The target is the STAS/SEC14 domain-containing protein from Flavobacteriaceae.

Target sequence: MVSTFEFAENVIGVTINSDIDDELMKNLVSMVSERMEEHDKVSLFCELKAGNELSFTAFLRNLGFNVSHRGEFYKIAVVTDESWIKNAFEFKDLIAAADITIYDNENRLEALSWITQ

Starting minibinder: SIRGRKIRFDPEGAPSKLDDYVSVMEEALRLVRADLAEDPNDPELQEIEATVLEVLRILRRKQQ

Co-folded model of the target and the binder:
Amino acid sequence: MVSTFEFAENVIGVTINSDIDDELMKNLVSMVSERMEEHDKVSLFCELKAGNELSFTAFLRNLGFNVSHRGEFYKIAVVTDESWIKNAFEFKDLIAAADITIYDNENRLEALSWITQ
Amino acid sequence: SIRGRKIRFDPEGAPSKLDDYVSVMEEALRLVRADLAEDPNDPELQEIEATVLEVLRILRRKQQ
């Protein structure tokens, strides 16, 4: 299941509790891209539930989008307990110019507070 | 096939994380080109190849 929500005009929240295939990623990228047309920079709050897999084409689409729009992100909060996701974000400077912070699920409220600043 | 591939990281064999991303992208290029050999006019495969090449260009520049 994928849920989207908006904290503020420039902040997009996404909760993903399913495998991430390329079709899902296309929809997410499109939603973020539309918000970027309305604001100079966009912040993203991503909550990734355990037990899911990422298709390689979805990974490439996300990576390509983040690289192409490096200057259009302000803050990115990732909330997950998945260790492989945490490791994938250790090279976040290569992905985006934004301030990226990874939070455990127990620190979800801290992530929400931070993303709105 | 590039479309059927899932992401798998190998934490025990990752001496450099930049090198890991380069290796992943190099394999992606090989796979998308194999798919293009069978369907050379697929616009989505062409877009994937272009994305992989651009990401590789950026990553390889950072290795220097």

All structures and outcomes here come from prediction, and no affinity has been measured.

## Step 1: position 6

Binder lysine 6, which forms a salt bridge with target Glu53, changes to phenylalanine. The modelled interface improves greatly, and this design becomes the running best. The ring lies along target Glu53, Leu54 and Ser55, suggesting that covering this loop is worth more than the charge pair.

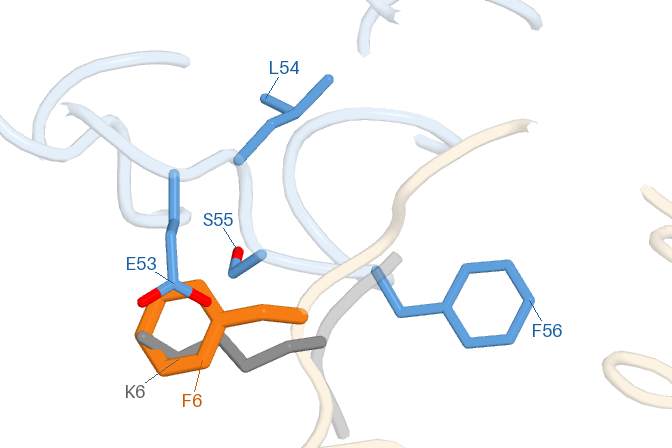
Lysine 6 to phenylalanine beside target Glu53 to Phe56, with the old side chain gray, the new one orange and target residues blue. These views use one predicted model apiece and draw its polar contacts as dashes; the text goes by what most predictions agree on, which may be fewer bonds.

## Step 2: positions 9, 17 and 62

Binder phenylalanine 9 changes to methionine, lysine 17 to arginine and lysine 62 to glutamate. On the target, the ring touches Phe59, Asn87, Ala88 and Phe91, while the lysines meet Glu90 and Leu94 respectively. Computed binding drops sharply, and the mutations are discarded. No reliable pose emerges, so the cause is unresolved.

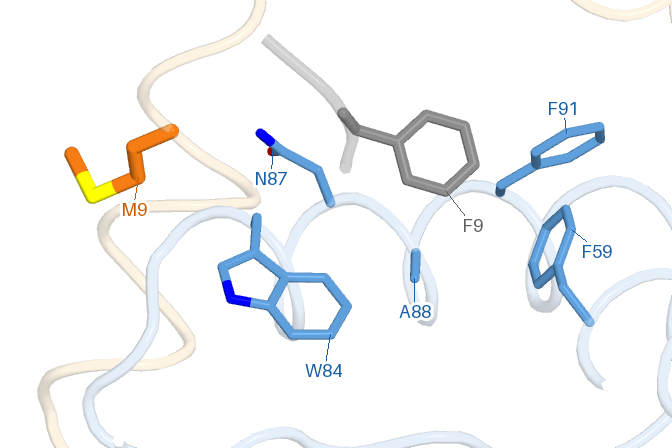
Phenylalanine 9 to methionine, overlaid on the earlier pose near target Phe59, Asn87 and Phe91.

## Step 3: positions 21, 28 and 44

Binder tyrosine 21 and alanine 28 both change to leucine, and glutamate 44 to glutamine. The tyrosine hydrogen-bonds to the target's Asn87 backbone and touches Glu90, Phe91 and Leu94. The alanine meets target Phe56, and the glutamate pairs with target Lys26 and Arg61. The modelled interface deteriorates severely, leaving the running best unchanged. The binder's placement is uncertain, but losing a ring and an acid could both matter.

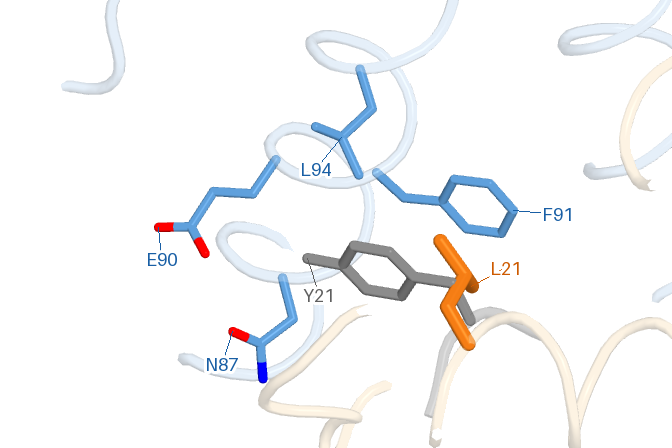
Tyrosine 21 to leucine, overlaid on the earlier pose near target Asn87, Phe91 and Leu94.

## Step 4: positions 9 and 54

Binder phenylalanine 9, beside target Phe59 and Phe91, changes to methionine, and glutamate 54, which grazes target Val67, to alanine. Computed binding falls steeply, and neither is kept. No dependable pose results. Methionine 9, shared with step 2, is the likelier cause, though it is never tested alone.

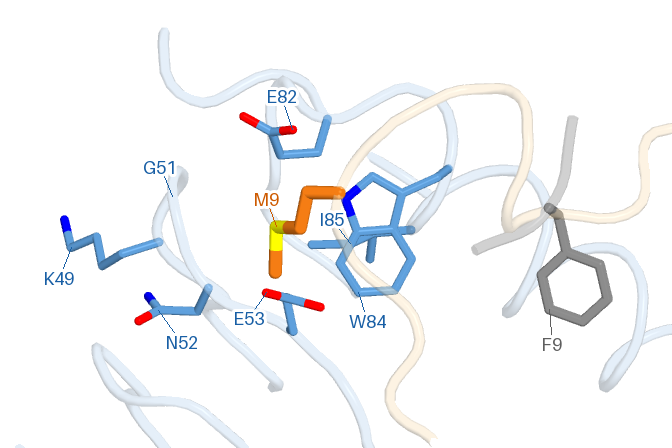
Phenylalanine 9 to methionine, overlaid on the earlier pose, with target Glu53, Glu82 and Trp84.

## Step 5: positions 5, 28 and 55

Binder arginine 5 and alanine 28, both touching target Phe56, change to isoleucine. Valine 55, against target Leu63 and Phe91, changes to tryptophan. The set is dropped after a large deterioration in the modelled interface. Added bulk at 28 or 55 may crowd the surfaces, but the pose is too uncertain to tell.

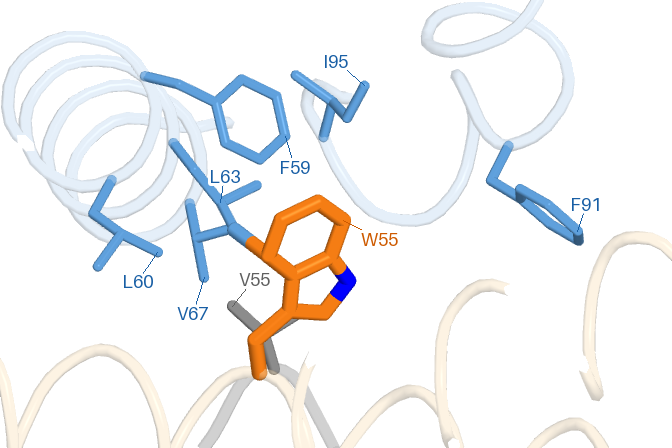
Valine 55 to tryptophan near target Leu63, Phe91 and Ile95.

## Step 6: position 21

Binder tyrosine 21, hydrogen-bonded to the target's Asn87 backbone and touching Glu90, Phe91 and Leu94, changes to phenylalanine. Computed binding goes down markedly, so tyrosine stays. The new ring instead meets target Phe59, Leu63 and Ile95. The hydroxyl may help hold the ring toward the more polar edge of this patch.

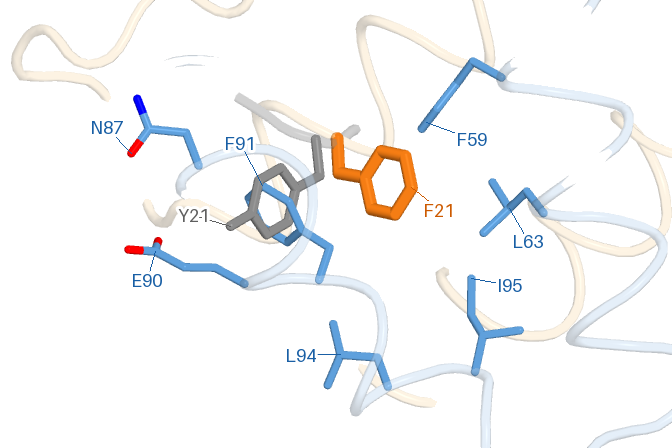
Tyrosine 21 to phenylalanine among target Phe59, Asn87, Phe91 and Ile95.

## Step 7: positions 6 and 21

Binder phenylalanine 6, along target Glu53 to Ser55, changes to leucine, and tyrosine 21, against target Phe91 and Leu94, to threonine. The modelled interface deteriorates heavily, and the running best stands. The binder finds no settled position, plausibly because smaller side chains cannot replace the two rings.

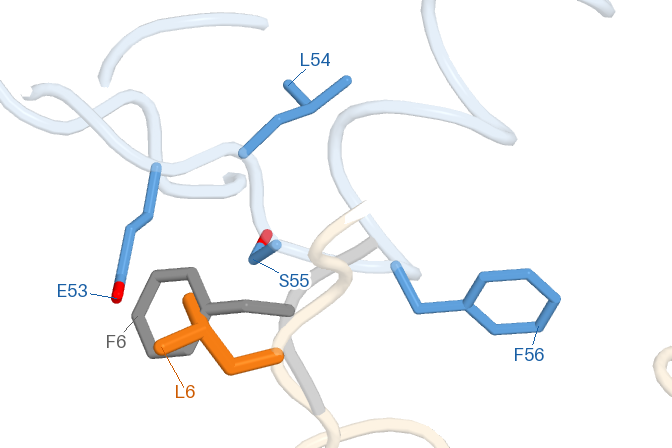
Phenylalanine 6 to leucine beside target Glu53 to Phe56.

## Step 8: positions 7 and 63

Binder isoleucine 7 changes to phenylalanine and glutamine 63 to arginine. The isoleucine bonds backbone to backbone with target Leu54 and touches Phe56 and Phe59, while the glutamine has no lasting contact. Computed binding goes up, and both carry forward. Phe7 keeps those contacts and reaches target Trp84 and Ala88, whereas Arg63 stays unengaged. Better filling of this hydrophobic pocket is the likely, though not isolated, cause.

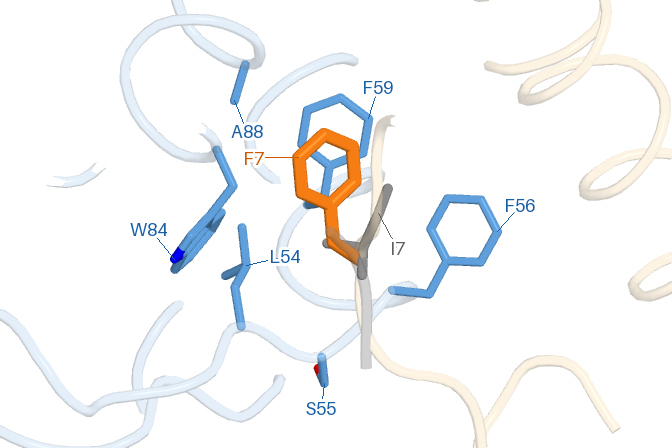
Isoleucine 7 to phenylalanine among target Leu54, Phe59, Trp84 and Ala88.

## Step 9: positions 6, 7 and 62

Binder phenylalanine 6 returns to lysine, phenylalanine 7 returns to isoleucine, and lysine 62 changes to alanine. They touch target Glu53, the Trp84 pocket and Leu94 respectively. A steep fall in computed binding rules the set out. Lys6 regains its salt bridge and Ala62 still meets Leu94, but Ile7 loses target Trp84 and Ala88. Removing the rings probably explains the fall.

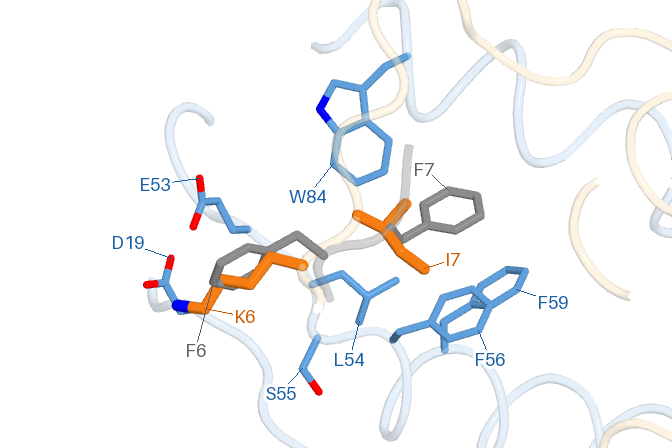
Phenylalanine 7 to isoleucine and phenylalanine 6 to lysine near target Glu53, Phe59 and Trp84.

## Step 10: position 25

Binder methionine 25, nestled against target Leu60, Leu63 and Phe91, changes to tyrosine. The modelled interface deteriorates sharply, and methionine is retained. With no trustworthy pose, one can only infer that a rigid, polar-tipped ring fits this nonpolar space poorly.

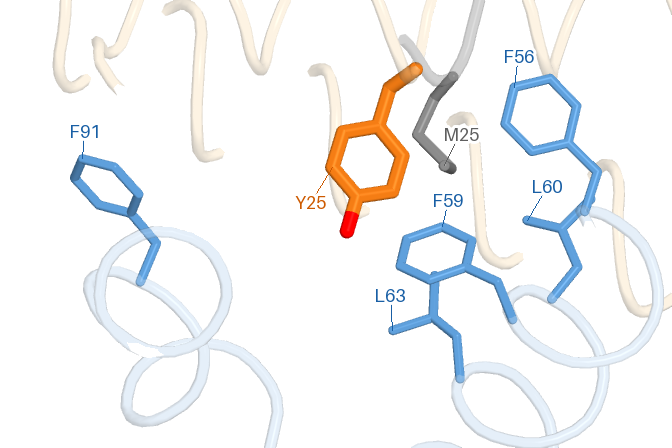
Methionine 25 to tyrosine near target Leu60, Leu63 and Phe91.

## Step 11: positions 7 and 9

Binder phenylalanine 7, in the target's Trp84 pocket, changes to tyrosine, and phenylalanine 9, against target Asn87, Ala88 and Phe91, to glycine. Computed binding goes far down, and both are discarded. Tyr7 keeps most of its contacts, but Gly9 only brushes target Glu82 and Trp84, pointing to the missing ring as the likelier cost.

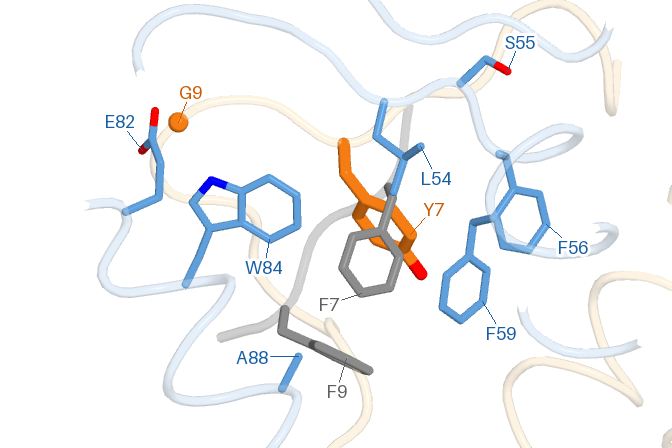
Phenylalanine 7 to tyrosine and phenylalanine 9 to glycine near target Phe59, Trp84 and Ala88.

## Step 12: position 21

Binder tyrosine 21, now touching target Phe91 and Leu94 without its hydrogen bond, changes to phenylalanine. The modelled interface again deteriorates greatly, so tyrosine remains. The ring trades Leu94 for target Phe59, and binder Met25 and Val55 lose Phe91. Ring placement thus seems to matter beyond any single hydrogen bond.

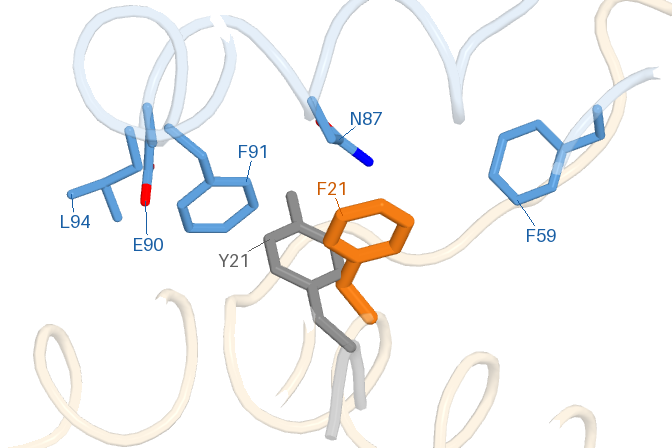
Tyrosine 21 to phenylalanine near target Phe59, Phe91 and Leu94.

## Step 13: position 44

Binder glutamate 44, paired with target Lys26 and Arg61 but close to the like-charged Asp22, changes to aspartate. The modelled interface improves, giving a new running best. These charge contacts all persist, so they do not explain the gain. The shorter acid may let the helix settle, since binder Ile48 now reaches target Thr57 and Leu60.

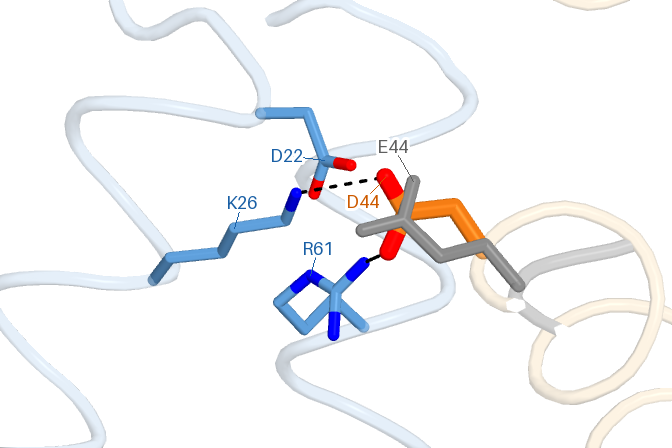
Glutamate 44 to aspartate beside target Asp22, Lys26 and Arg61.

## Step 14: position 21

Binder tyrosine 21, against target Phe91 and Leu94, changes to tryptophan. Computed binding goes down, and the mutation is not kept. The larger ring meets target Phe59, Ala88 and Phe91 but leaves Leu94, and binder Lys17 loses its salt bridge to target Glu90. As with phenylalanine, a shift toward Phe59 may unsettle neighbouring contacts.

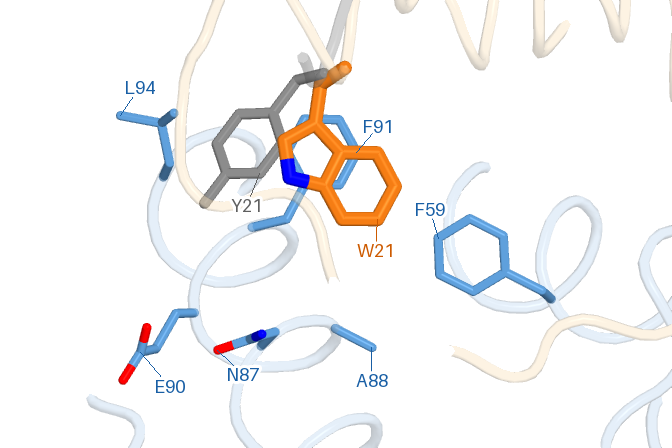
Tyrosine 21 to tryptophan near target Phe59, Phe91 and Leu94.

## Step 15: positions 2, 5 and 8

Binder isoleucine 2 changes to valine, arginine 5 to lysine and arginine 8 to glycine. Respectively, they touch target Thr57, bond to the Phe56 backbone and pair with Glu53. Computed binding rises strongly, and all three carry forward. Binder Val2, Gly4 and Phe6 now form backbone hydrogen bonds with target Thr57, Phe56 and Leu54. Lys5 takes over the Glu53 salt bridge, while Gly8 makes no stable contact. The loop appears to slip by one residue into a better pairing, which cannot be credited to any one mutation.

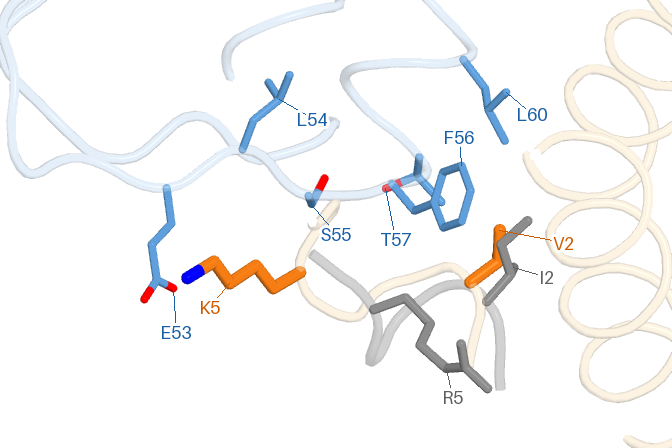
Isoleucine 2 to valine and arginine 5 to lysine along target Glu53 to Thr57.

## Step 16: position 6

Binder phenylalanine 6, now surrounded by target Leu54, Phe56, Phe59 and Trp84, changes to glutamine. The modelled interface deteriorates substantially, and phenylalanine stays. Gln6 only skims the target loop, and backbone pairing reverts to binder residues 5 and 7. The ring probably anchors the shifted arrangement.

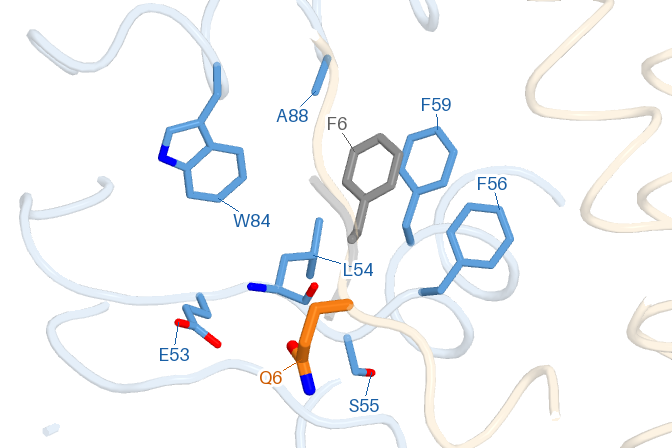
Phenylalanine 6 to glutamine near target Leu54, Phe56, Phe59 and Trp84.

## What the predictions favor

The best design comes from step 15 and combines the mutations of steps 1, 8, 13 and 15. Its predicted interface is confident and far better than the starting one.

Final sequence: SVRGKFFGFDPEGAPSKLDDYVSVMEEALRLVRADLAEDPNDPDLQEIEATVLEVLRILRRKRQ

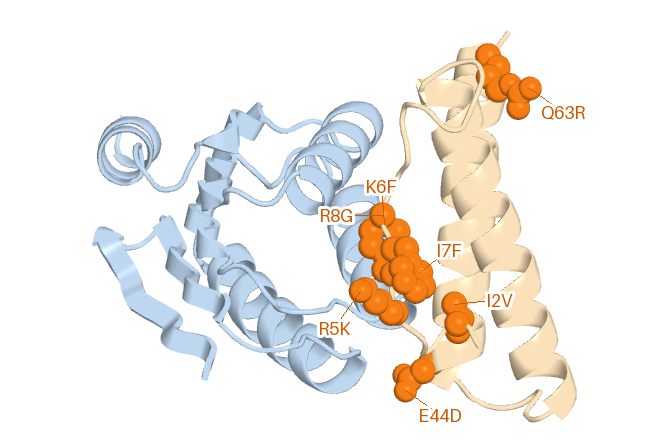
The final complex, with the target pale blue, the binder pale orange and side chains that differ from the start as orange spheres.

The predictions favor a binder loop that pairs its backbone with target Leu54, Phe56 and Thr57 and sets a phenylalanine, here at position 6, against Phe59 and Trp84. They also favor binder Phe9 and, specifically, Tyr21 around target Phe91, with flexible, nonpolar Met25 beside target Leu60. At the edges, the best design pairs binder Lys5 and Lys17 with target Glu53 and Glu90, and binder Asp44 with target Lys26 and Arg61.

The models argue against a polar residue at binder position 6, replacing Tyr21, or placing tyrosine at 25. Removing the ring at 9 and enlarging 28 or 55 also look unfavorable, although these were tested only alongside other mutations.